Researcher: The target is an aldehyde-activating protein from Myxococcota, possibly one domain of it, and the binder is a nanobody.

Target sequence: MADHAAPIMLDGACHCGALMIQLHTAREPSALPVRTCGCGFCRKHRPRYTSDPAGHVTITAREEASLSRYRFGLRLADFLICRSCGVFVAAFEPGEPGRAVLNLEVLARAAELTGIPTQFTEYDAEDVGTRTARRARAWTPATLRIS

Starting nanobody: QVQLQESGGGLVQAGGSLRLSCAASERSISSYIVGWFRQGPGKEREFAAAIDPDGDSTYYADSVKGRFTISRDNDKNTVYLQMNSLKPDDTAVYYCAAGLGFRNLETGKERYVDYWGQGTQVTVSS

The two are predicted to dock like this:
Amino acid sequence: MADHAAPIMLDGACHCGALMIQLHTAREPSALPVRTCGCGFCRKHRPRYTSDPAGHVTITAREEASLSRYRFGLRLADFLICRSCGVFVAAFEPGEPGRAVLNLEVLARAAELTGIPTQFTEYDAEDVGTRTARRARAWTPATLRIS
Amino acid sequence: QVQLQESGGGLVQAGGSLRLSCAASERSISSYIVGWFRQGPGKEREFAAAIDPDGDSTYYADSVKGRFTISRDNDKNTVYLQMNSLKPDDTAVYYCAAGLGFRNLETGKERYVDYWGQGTQVTVSS
């Protein structure tokens, strides 16, 4: 018999709650990828990234003043940091659709994303075209809302 | 999805006590801040109390501090509000609320609540 598990919503937030994540996915949490990145920004934050190219994530800033959008390198993505509590929640690349990769540690169910094997990545040598194409395949379709 | 159900409301005389319970279903609320808001007759809904995920920090509105005690039992997926020395002004519908992330729950901070219960009536007679 086919198992018809409904898509699930994985919620998350920065420490103070001003930035909030809602990831809609048909994957079990243990099946979501876990990746780390060796770039200079990521080495200082040590995030464990997750994404689902077949899913959708809404990133909500409950107060605009709490949303910091940091850009560096090729300046293609906003690295979203809560200005109030300092937590890095996601990288967001604008577009139609937008695309995001999440710091999975902000998810309420983060412990269920076991990530074995965890994928180590380094992308420092990519040009714009390569980076954009990779993110289109690997990142989650995303909406950024200011409410 | 998290569903919250309050119980333990009712009619009590001034000076009495009640214990409200908020039972969560569908999944664990151990990672959530859980709290209580209340709405008295003709008043705006207001924050009453909240408790952090591990139970180490509790927060109270000035109007209930010293009389109300919030606690949680994560094994039972339940949060409690012990209400002592009740006054007629405590008459209200009490709503369980849950959210991720710590935020000051002073006036009007309902925007940080992700899940609401249906409410339970508490009536304190003179």

Where is the site?

Modeller: It covers target strand residues including Asp11, Gly12 and Met20, the loop from Cys14 to Ala18, and other loops bearing Arg62, Glu63, Ala108 and Arg109. The nanobody, numbered sequentially along its chain, meets it through CDR1 and CDR3. All structures and binding outcomes here are predictions, with no affinity measurements behind them.

Researcher: What happens when binder valine 113 goes to lysine?

Modeller: Predicted binding is greatly reduced. Val113, in CDR3, only grazes target Arg62, and the lysine variant has no reliable placement. A positive charge near that arginine may be unwelcome, or the loop may need valine for its shape.

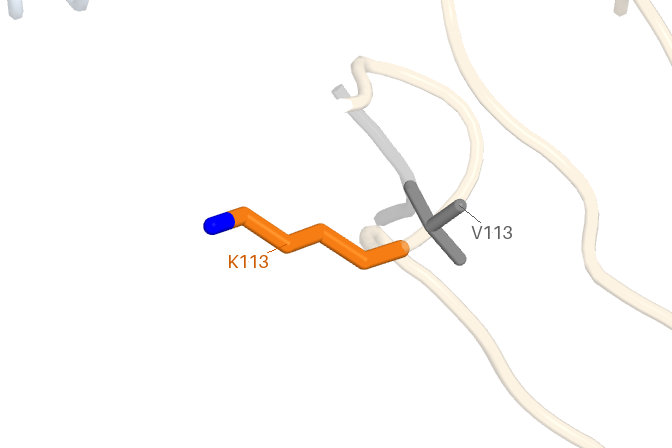
Valine 113 to lysine, with no target residue close enough to draw; close-ups show old side chains gray, new ones orange and target residues blue. The close-ups each come from a single predicted structure, whose polar contacts are dashed; the text counts only contacts that most of the models share.

Researcher: And serine 31 to aspartate, leucine 100 to valine and tyrosine 112 to asparagine together?

Modeller: That strongly underperforms in silico, leaving the pose uncertain. In the current lead, CDR1's Ser31 hydrogen-bonds to the target's Ala108 backbone. In CDR3, Leu100 rests on target Asp11, Gly12 and Ala108, while Tyr112 lies against Gly17, Ala18 and Arg62 and hydrogen-bonds to Glu63. Shorter side chains could leave gaps, but the three replacements can't be separated.

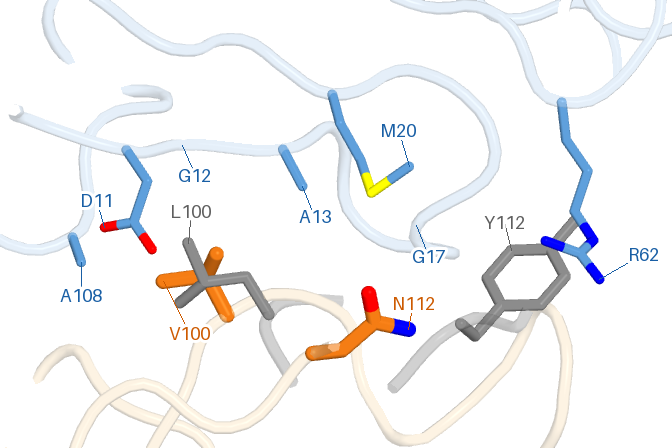
Leucine 100 to valine and tyrosine 112 to asparagine, near target Asp11, Gly17, Arg62 and Ala108.

Researcher: How does glycine 101 to asparagine fare?

Modeller: The predicted effect is strongly negative. Gly101, in CDR3, skims the target loop from Cys14 to Gly17, and with asparagine no dependable complex emerges. There may be no room for a side chain.

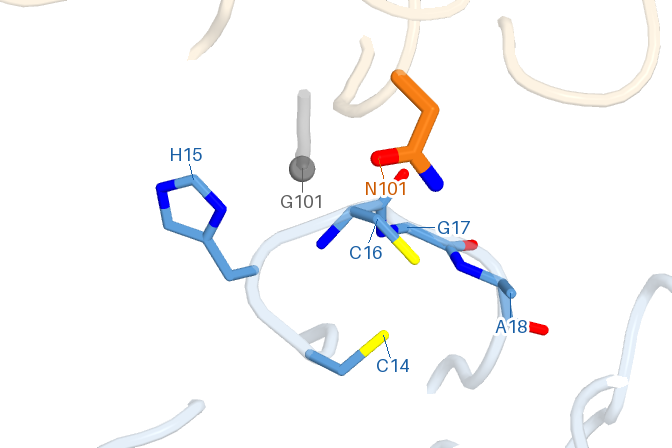
Glycine 101 to asparagine, beside target Cys14 to Ala18.

Researcher: What about glycine 101 to leucine?

Modeller: It is expected to hurt badly, and the pose is again unresolved. A hydrophobic group fails against that loop as a polar one does, suggesting that bulk matters more than polarity.

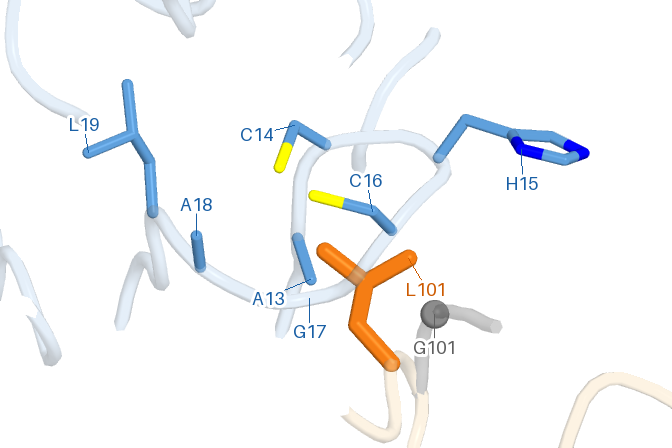
Glycine 101 to leucine, beside target Ala13 to Leu19.

Researcher: And glycine 101 to glutamine?

Modeller: Predicted binding is sharply reduced, with no settled placement. Glutamine's longer, flexible arm apparently offers no way out. Glycine may also permit a backbone shape that other residues resist.

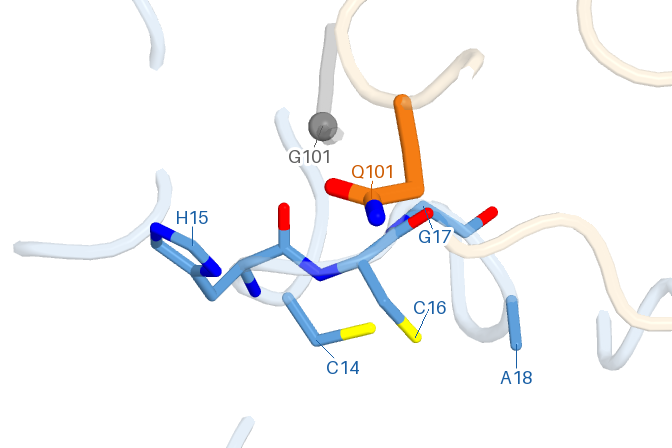
Glycine 101 to glutamine, beside target Cys14 to Ala18.

Researcher: The next step combines arginine 27 to serine, phenylalanine 102 to tyrosine and tyrosine 112 to histidine.

Modeller: It underperforms by a wide margin in silico, and its contacts can't be trusted. Serine cannot make the salt bridge between CDR1's Arg27 and target Asp11, though it removes a like charge near target Arg109. The other replacements alter the CDR3 rings lying against target His15 and Gly17. Any of them could be responsible.

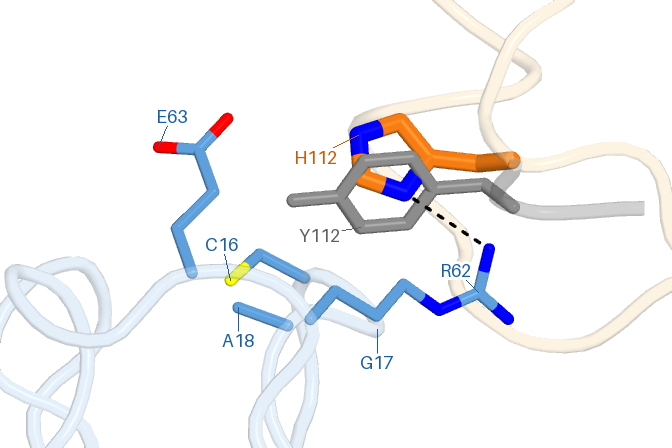
Tyrosine 112 to histidine, near target Gly17, Ala18, Arg62 and Glu63.

Researcher: What does arginine 103 to methionine do?

Modeller: It is expected to hurt considerably. Arg103, in CDR3, leans on target Cys16 and forms a salt bridge with Glu63, whereas the methionine variant finds no convincing pose. Methionine keeps a long, flexible chain, so the missing charged tip is the likely problem.

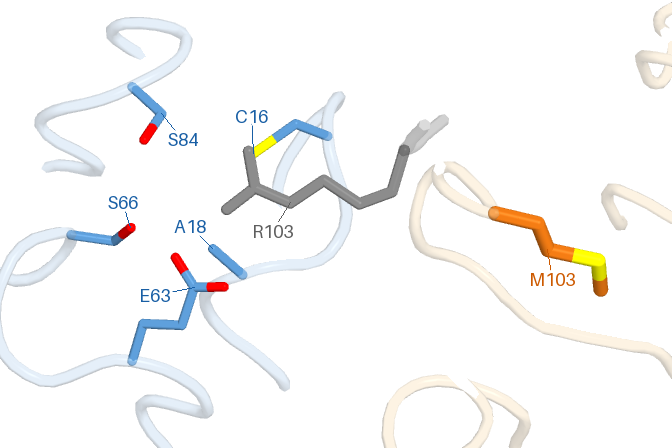
Arginine 103 to methionine, near target Cys16, Glu63 and Ser84.

Researcher: How about arginine 103 to lysine, tyrosine 112 to tryptophan and tyrosine 115 to arginine?

Modeller: The predicted effect is heavily negative, and the binding mode becomes unclear. Lysine keeps the charge that pairs with target Glu63 but has less reach. Tryptophan lacks the hydroxyl of Tyr112, which also engages Glu63, and arginine replaces a CDR3 tyrosine hydrogen-bonded to target Asp11. No single replacement can be blamed.

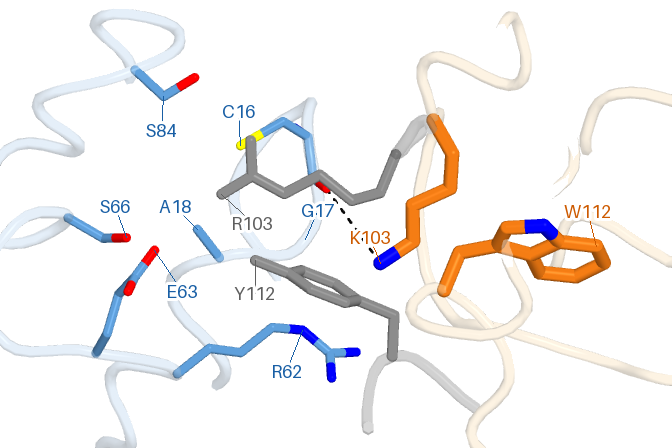
Arginine 103 to lysine and tyrosine 112 to tryptophan, near target Cys16, Arg62 and Glu63.

Researcher: What about asparagine 104 to phenylalanine?

Modeller: Predicted binding is improved, and this becomes the current lead. Neither side chain at this CDR3 position makes lasting contact with the target. Elsewhere, binder Tyr32 now rests against target Asp11, and Tyr112 loses a backbone hydrogen bond to Arg62. The contacts don't really explain the gain; the ring might steady the loop.

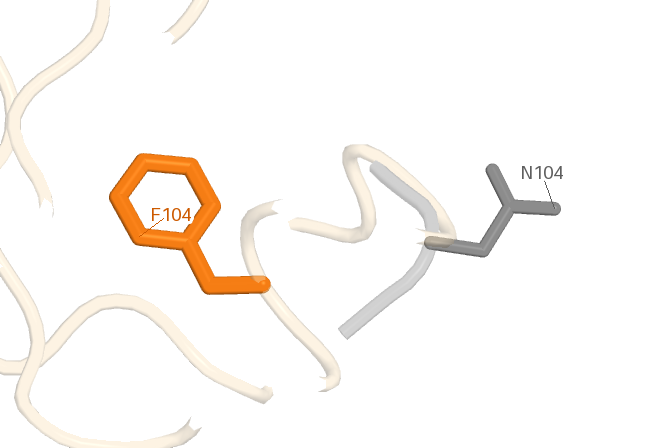
Asparagine 104 to phenylalanine, with no target residue close enough to draw.

Researcher: And tyrosine 32 to glutamine?

Modeller: It falls far short, underperforming the current lead in silico with no trustworthy pose. Tyr32, in CDR1, hydrogen-bonds to target Asp11 and sits against both Asp11 and Ala108. Glutamine can also donate a hydrogen bond, so the ring's reach and flat surface probably matter.

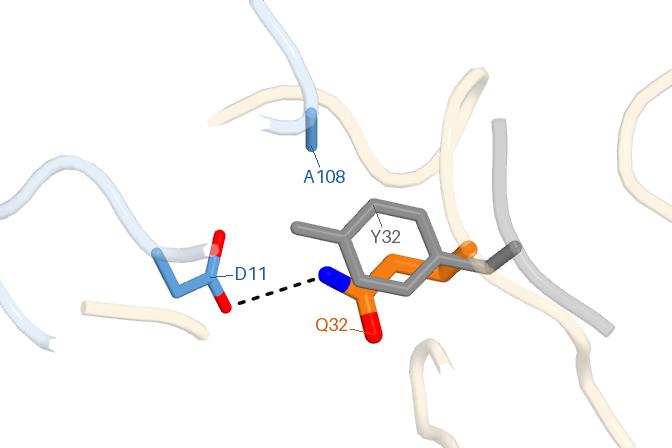
Tyrosine 32 to glutamine, near target Asp11 and Ala108.

Researcher: What happens with glycine 101 to aspartate?

Modeller: It is expected to hurt severely, and the nanobody can't be placed reliably. A small acidic group fares like the neutral ones where glycine brushes target Cys14 to Gly17, consistent with a tight space or a backbone constraint.

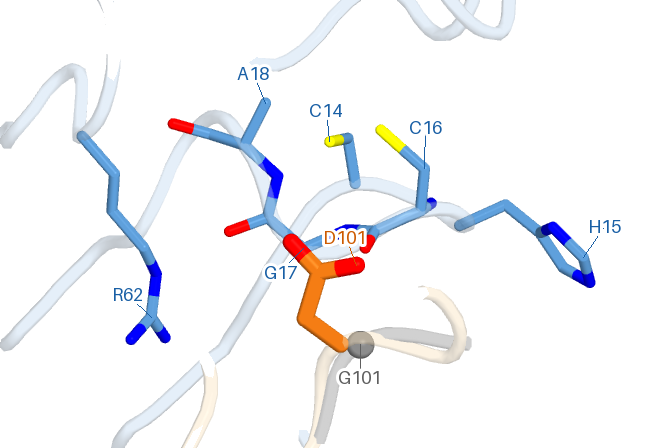
Glycine 101 to aspartate, near target Cys14 to Ala18 and Arg62.

Researcher: Now take serine 28 to isoleucine, phenylalanine 102 to methionine and aspartate 114 to glutamine.

Modeller: The predicted effect is positive, so all three carry forward. Position 28, in CDR1, has no stable target contact before or after. Met102 loses the ring's packing against target His15 but keeps the main-chain hydrogen bonds to His15 and Cys16, which need no particular side chain. In CDR3, Gln114 trades a salt bridge with target Arg62 for a hydrogen bond to Asp11 and contact with Met20. A neutral amide plausibly suits that acidic and hydrophobic neighbourhood. Binder Arg103 also settles against Glu63, while Tyr112 loses contact with Gly17. The credit belongs to the set.

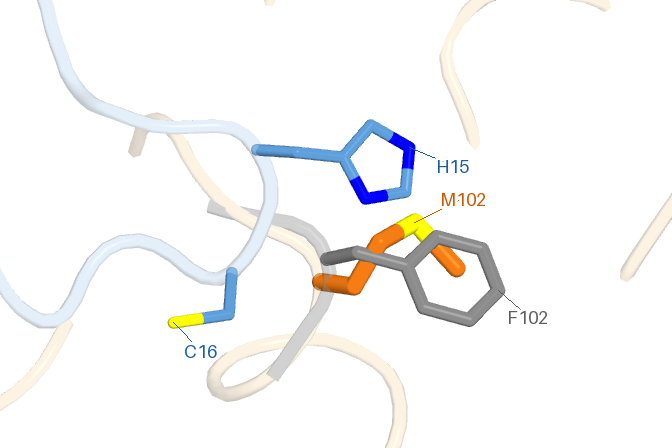
Phenylalanine 102 to methionine, beside target His15 and Cys16.

Researcher: What about tyrosine 32 to phenylalanine, glycine 101 to aspartate and tyrosine 115 to alanine?

Modeller: Predicted binding is much reduced, with no clear pose. Both tyrosines lose the hydroxyls that can hydrogen-bond to target Asp11. But Asp101 is already very damaging alone in the predictions, so this says little about either tyrosine.

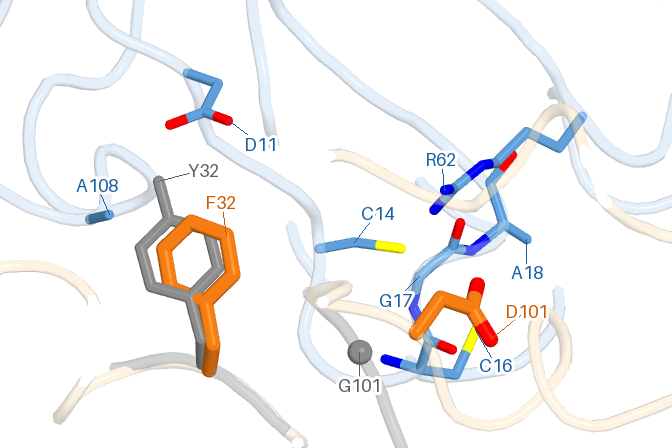
Glycine 101 to aspartate and tyrosine 32 to phenylalanine, near target Asp11, Cys16, Gly17 and Ala108.

Researcher: And tyrosine 115 to isoleucine?

Modeller: That outperforms in silico and becomes the current lead. Ile115 only brushes target Asp11, giving up the tyrosine's hydrogen bond. Binder Gln114 also loses its bond to Asp11, but the framework's Gln1 gains one. CDR1's Glu26 forms a salt bridge with target Arg109, and CDR3's Arg111 takes over from Tyr112 in lying against Arg62. The smaller side chain may let the nanobody seat itself differently.

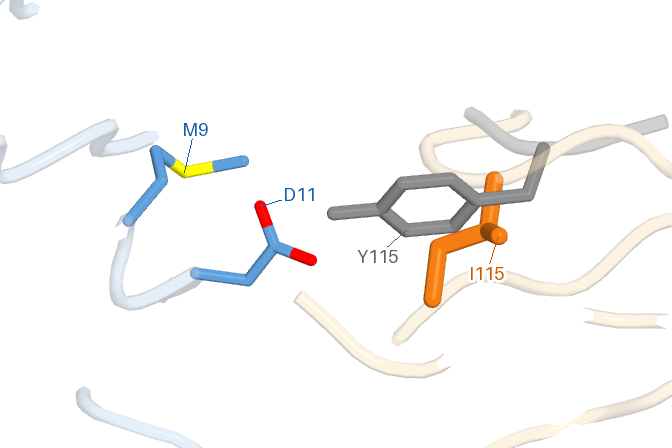
Tyrosine 115 to isoleucine, near target Met9 and Asp11.

Researcher: How do isoleucine 28 to leucine, leucine 100 to isoleucine and glycine 101 to threonine fare?

Modeller: Together they are expected to hurt greatly, and the complex is poorly defined. In the current lead, Ile28 now rests on target Ala108 and Arg109, and Leu100 covers Asp11 to Ala13 and Ala108. Those two replacements change only branching. Threonine at 101 is the natural suspect, though it isn't isolated.

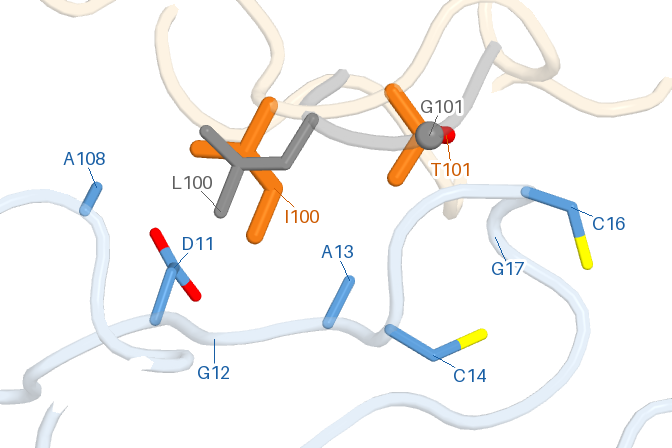
Leucine 100 to isoleucine and glycine 101 to threonine, near target Asp11 to Cys14, Gly17 and Ala108.

Researcher: What about glutamate 26 to arginine, isoleucine 28 to glutamine and leucine 100 to serine?

Modeller: The predicted effect is markedly negative, with no credible placement. Arginine reverses the charge paired with target Arg109, while glutamine and serine make both hydrophobic contacts with target Ala108 polar. Each could contribute.

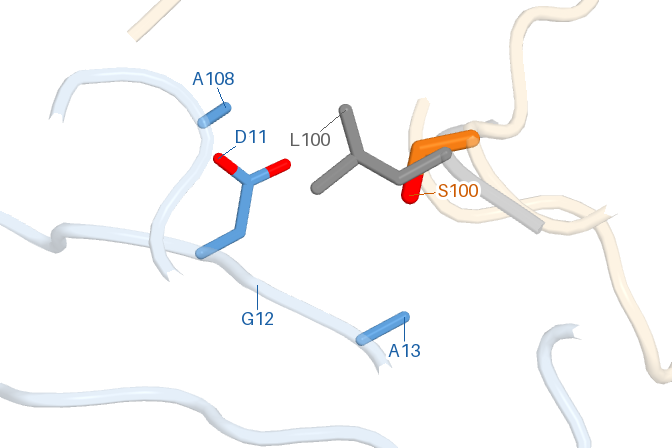
Leucine 100 to serine, near target Asp11, Gly12, Ala13 and Ala108.

Researcher: And tyrosine 112 to histidine alone?

Modeller: Predicted binding is substantially reduced. Tyr112 lies on target Gly17 and Met20 and hydrogen-bonds to Glu63; histidine hardly reaches the first two and loses that bond. Binder Arg111 gains a salt bridge with Glu63, but Gln1 loses its bond to Asp11. Tyrosine's particular length and shape seem necessary to span this patch.

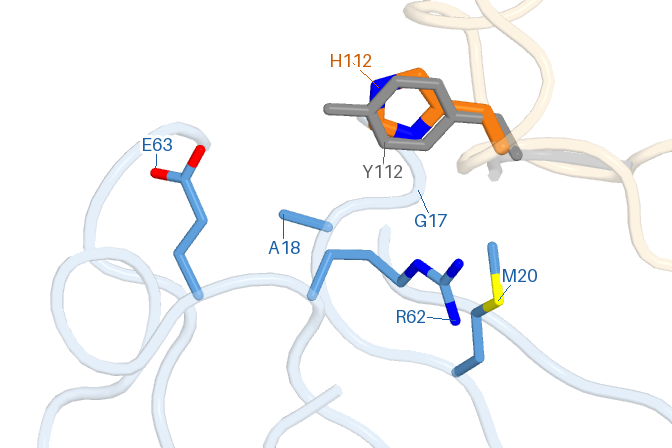
Tyrosine 112 to histidine, near target Gly17, Met20, Arg62 and Glu63.

Researcher: Which design is best overall?

Modeller: The one carrying Ile28, Met102, Phe104, Gln114 and Ile115. It far outperforms the start in silico, with a confidently predicted interface.

Final nanobody: QVQLQESGGGLVQAGGSLRLSCAASERIISSYIVGWFRQGPGKEREFAAAIDPDGDSTYYADSVKGRFTISRDNDKNTVYLQMNSLKPDDTAVYYCAAGLGMRFLETGKERYVQIWGQGTQVTVSS

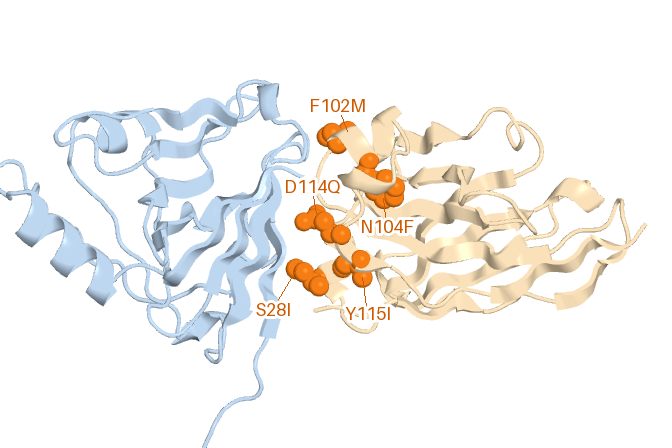
The final complex, with the target pale blue, the binder pale orange and side chains differing from the start as orange spheres.

Researcher: What does this target want from a binder?

Modeller: The predictions favor a CDR3 that hugs the target's Cys14 to Gly17 loop, with glycine at 101 and main-chain hydrogen bonds from 102 and 103. Target Glu63 is served by arginine at 103 and tyrosine at 112, and Asp11 by tyrosine at 32 alongside Gln1. Hydrophobic Leu100 and Ile28 cover target Ala108, Glu26 pairs with Arg109, and Gln114 meets Gly12 and Met20, though no step tests these individually. Phenylalanine at 104 and isoleucine at 115 are expected to help, apparently indirectly. The predictions argue against a side chain at 101, lysine at 113, removing the charge at 103, or shrinking the tyrosines at 32 and 112.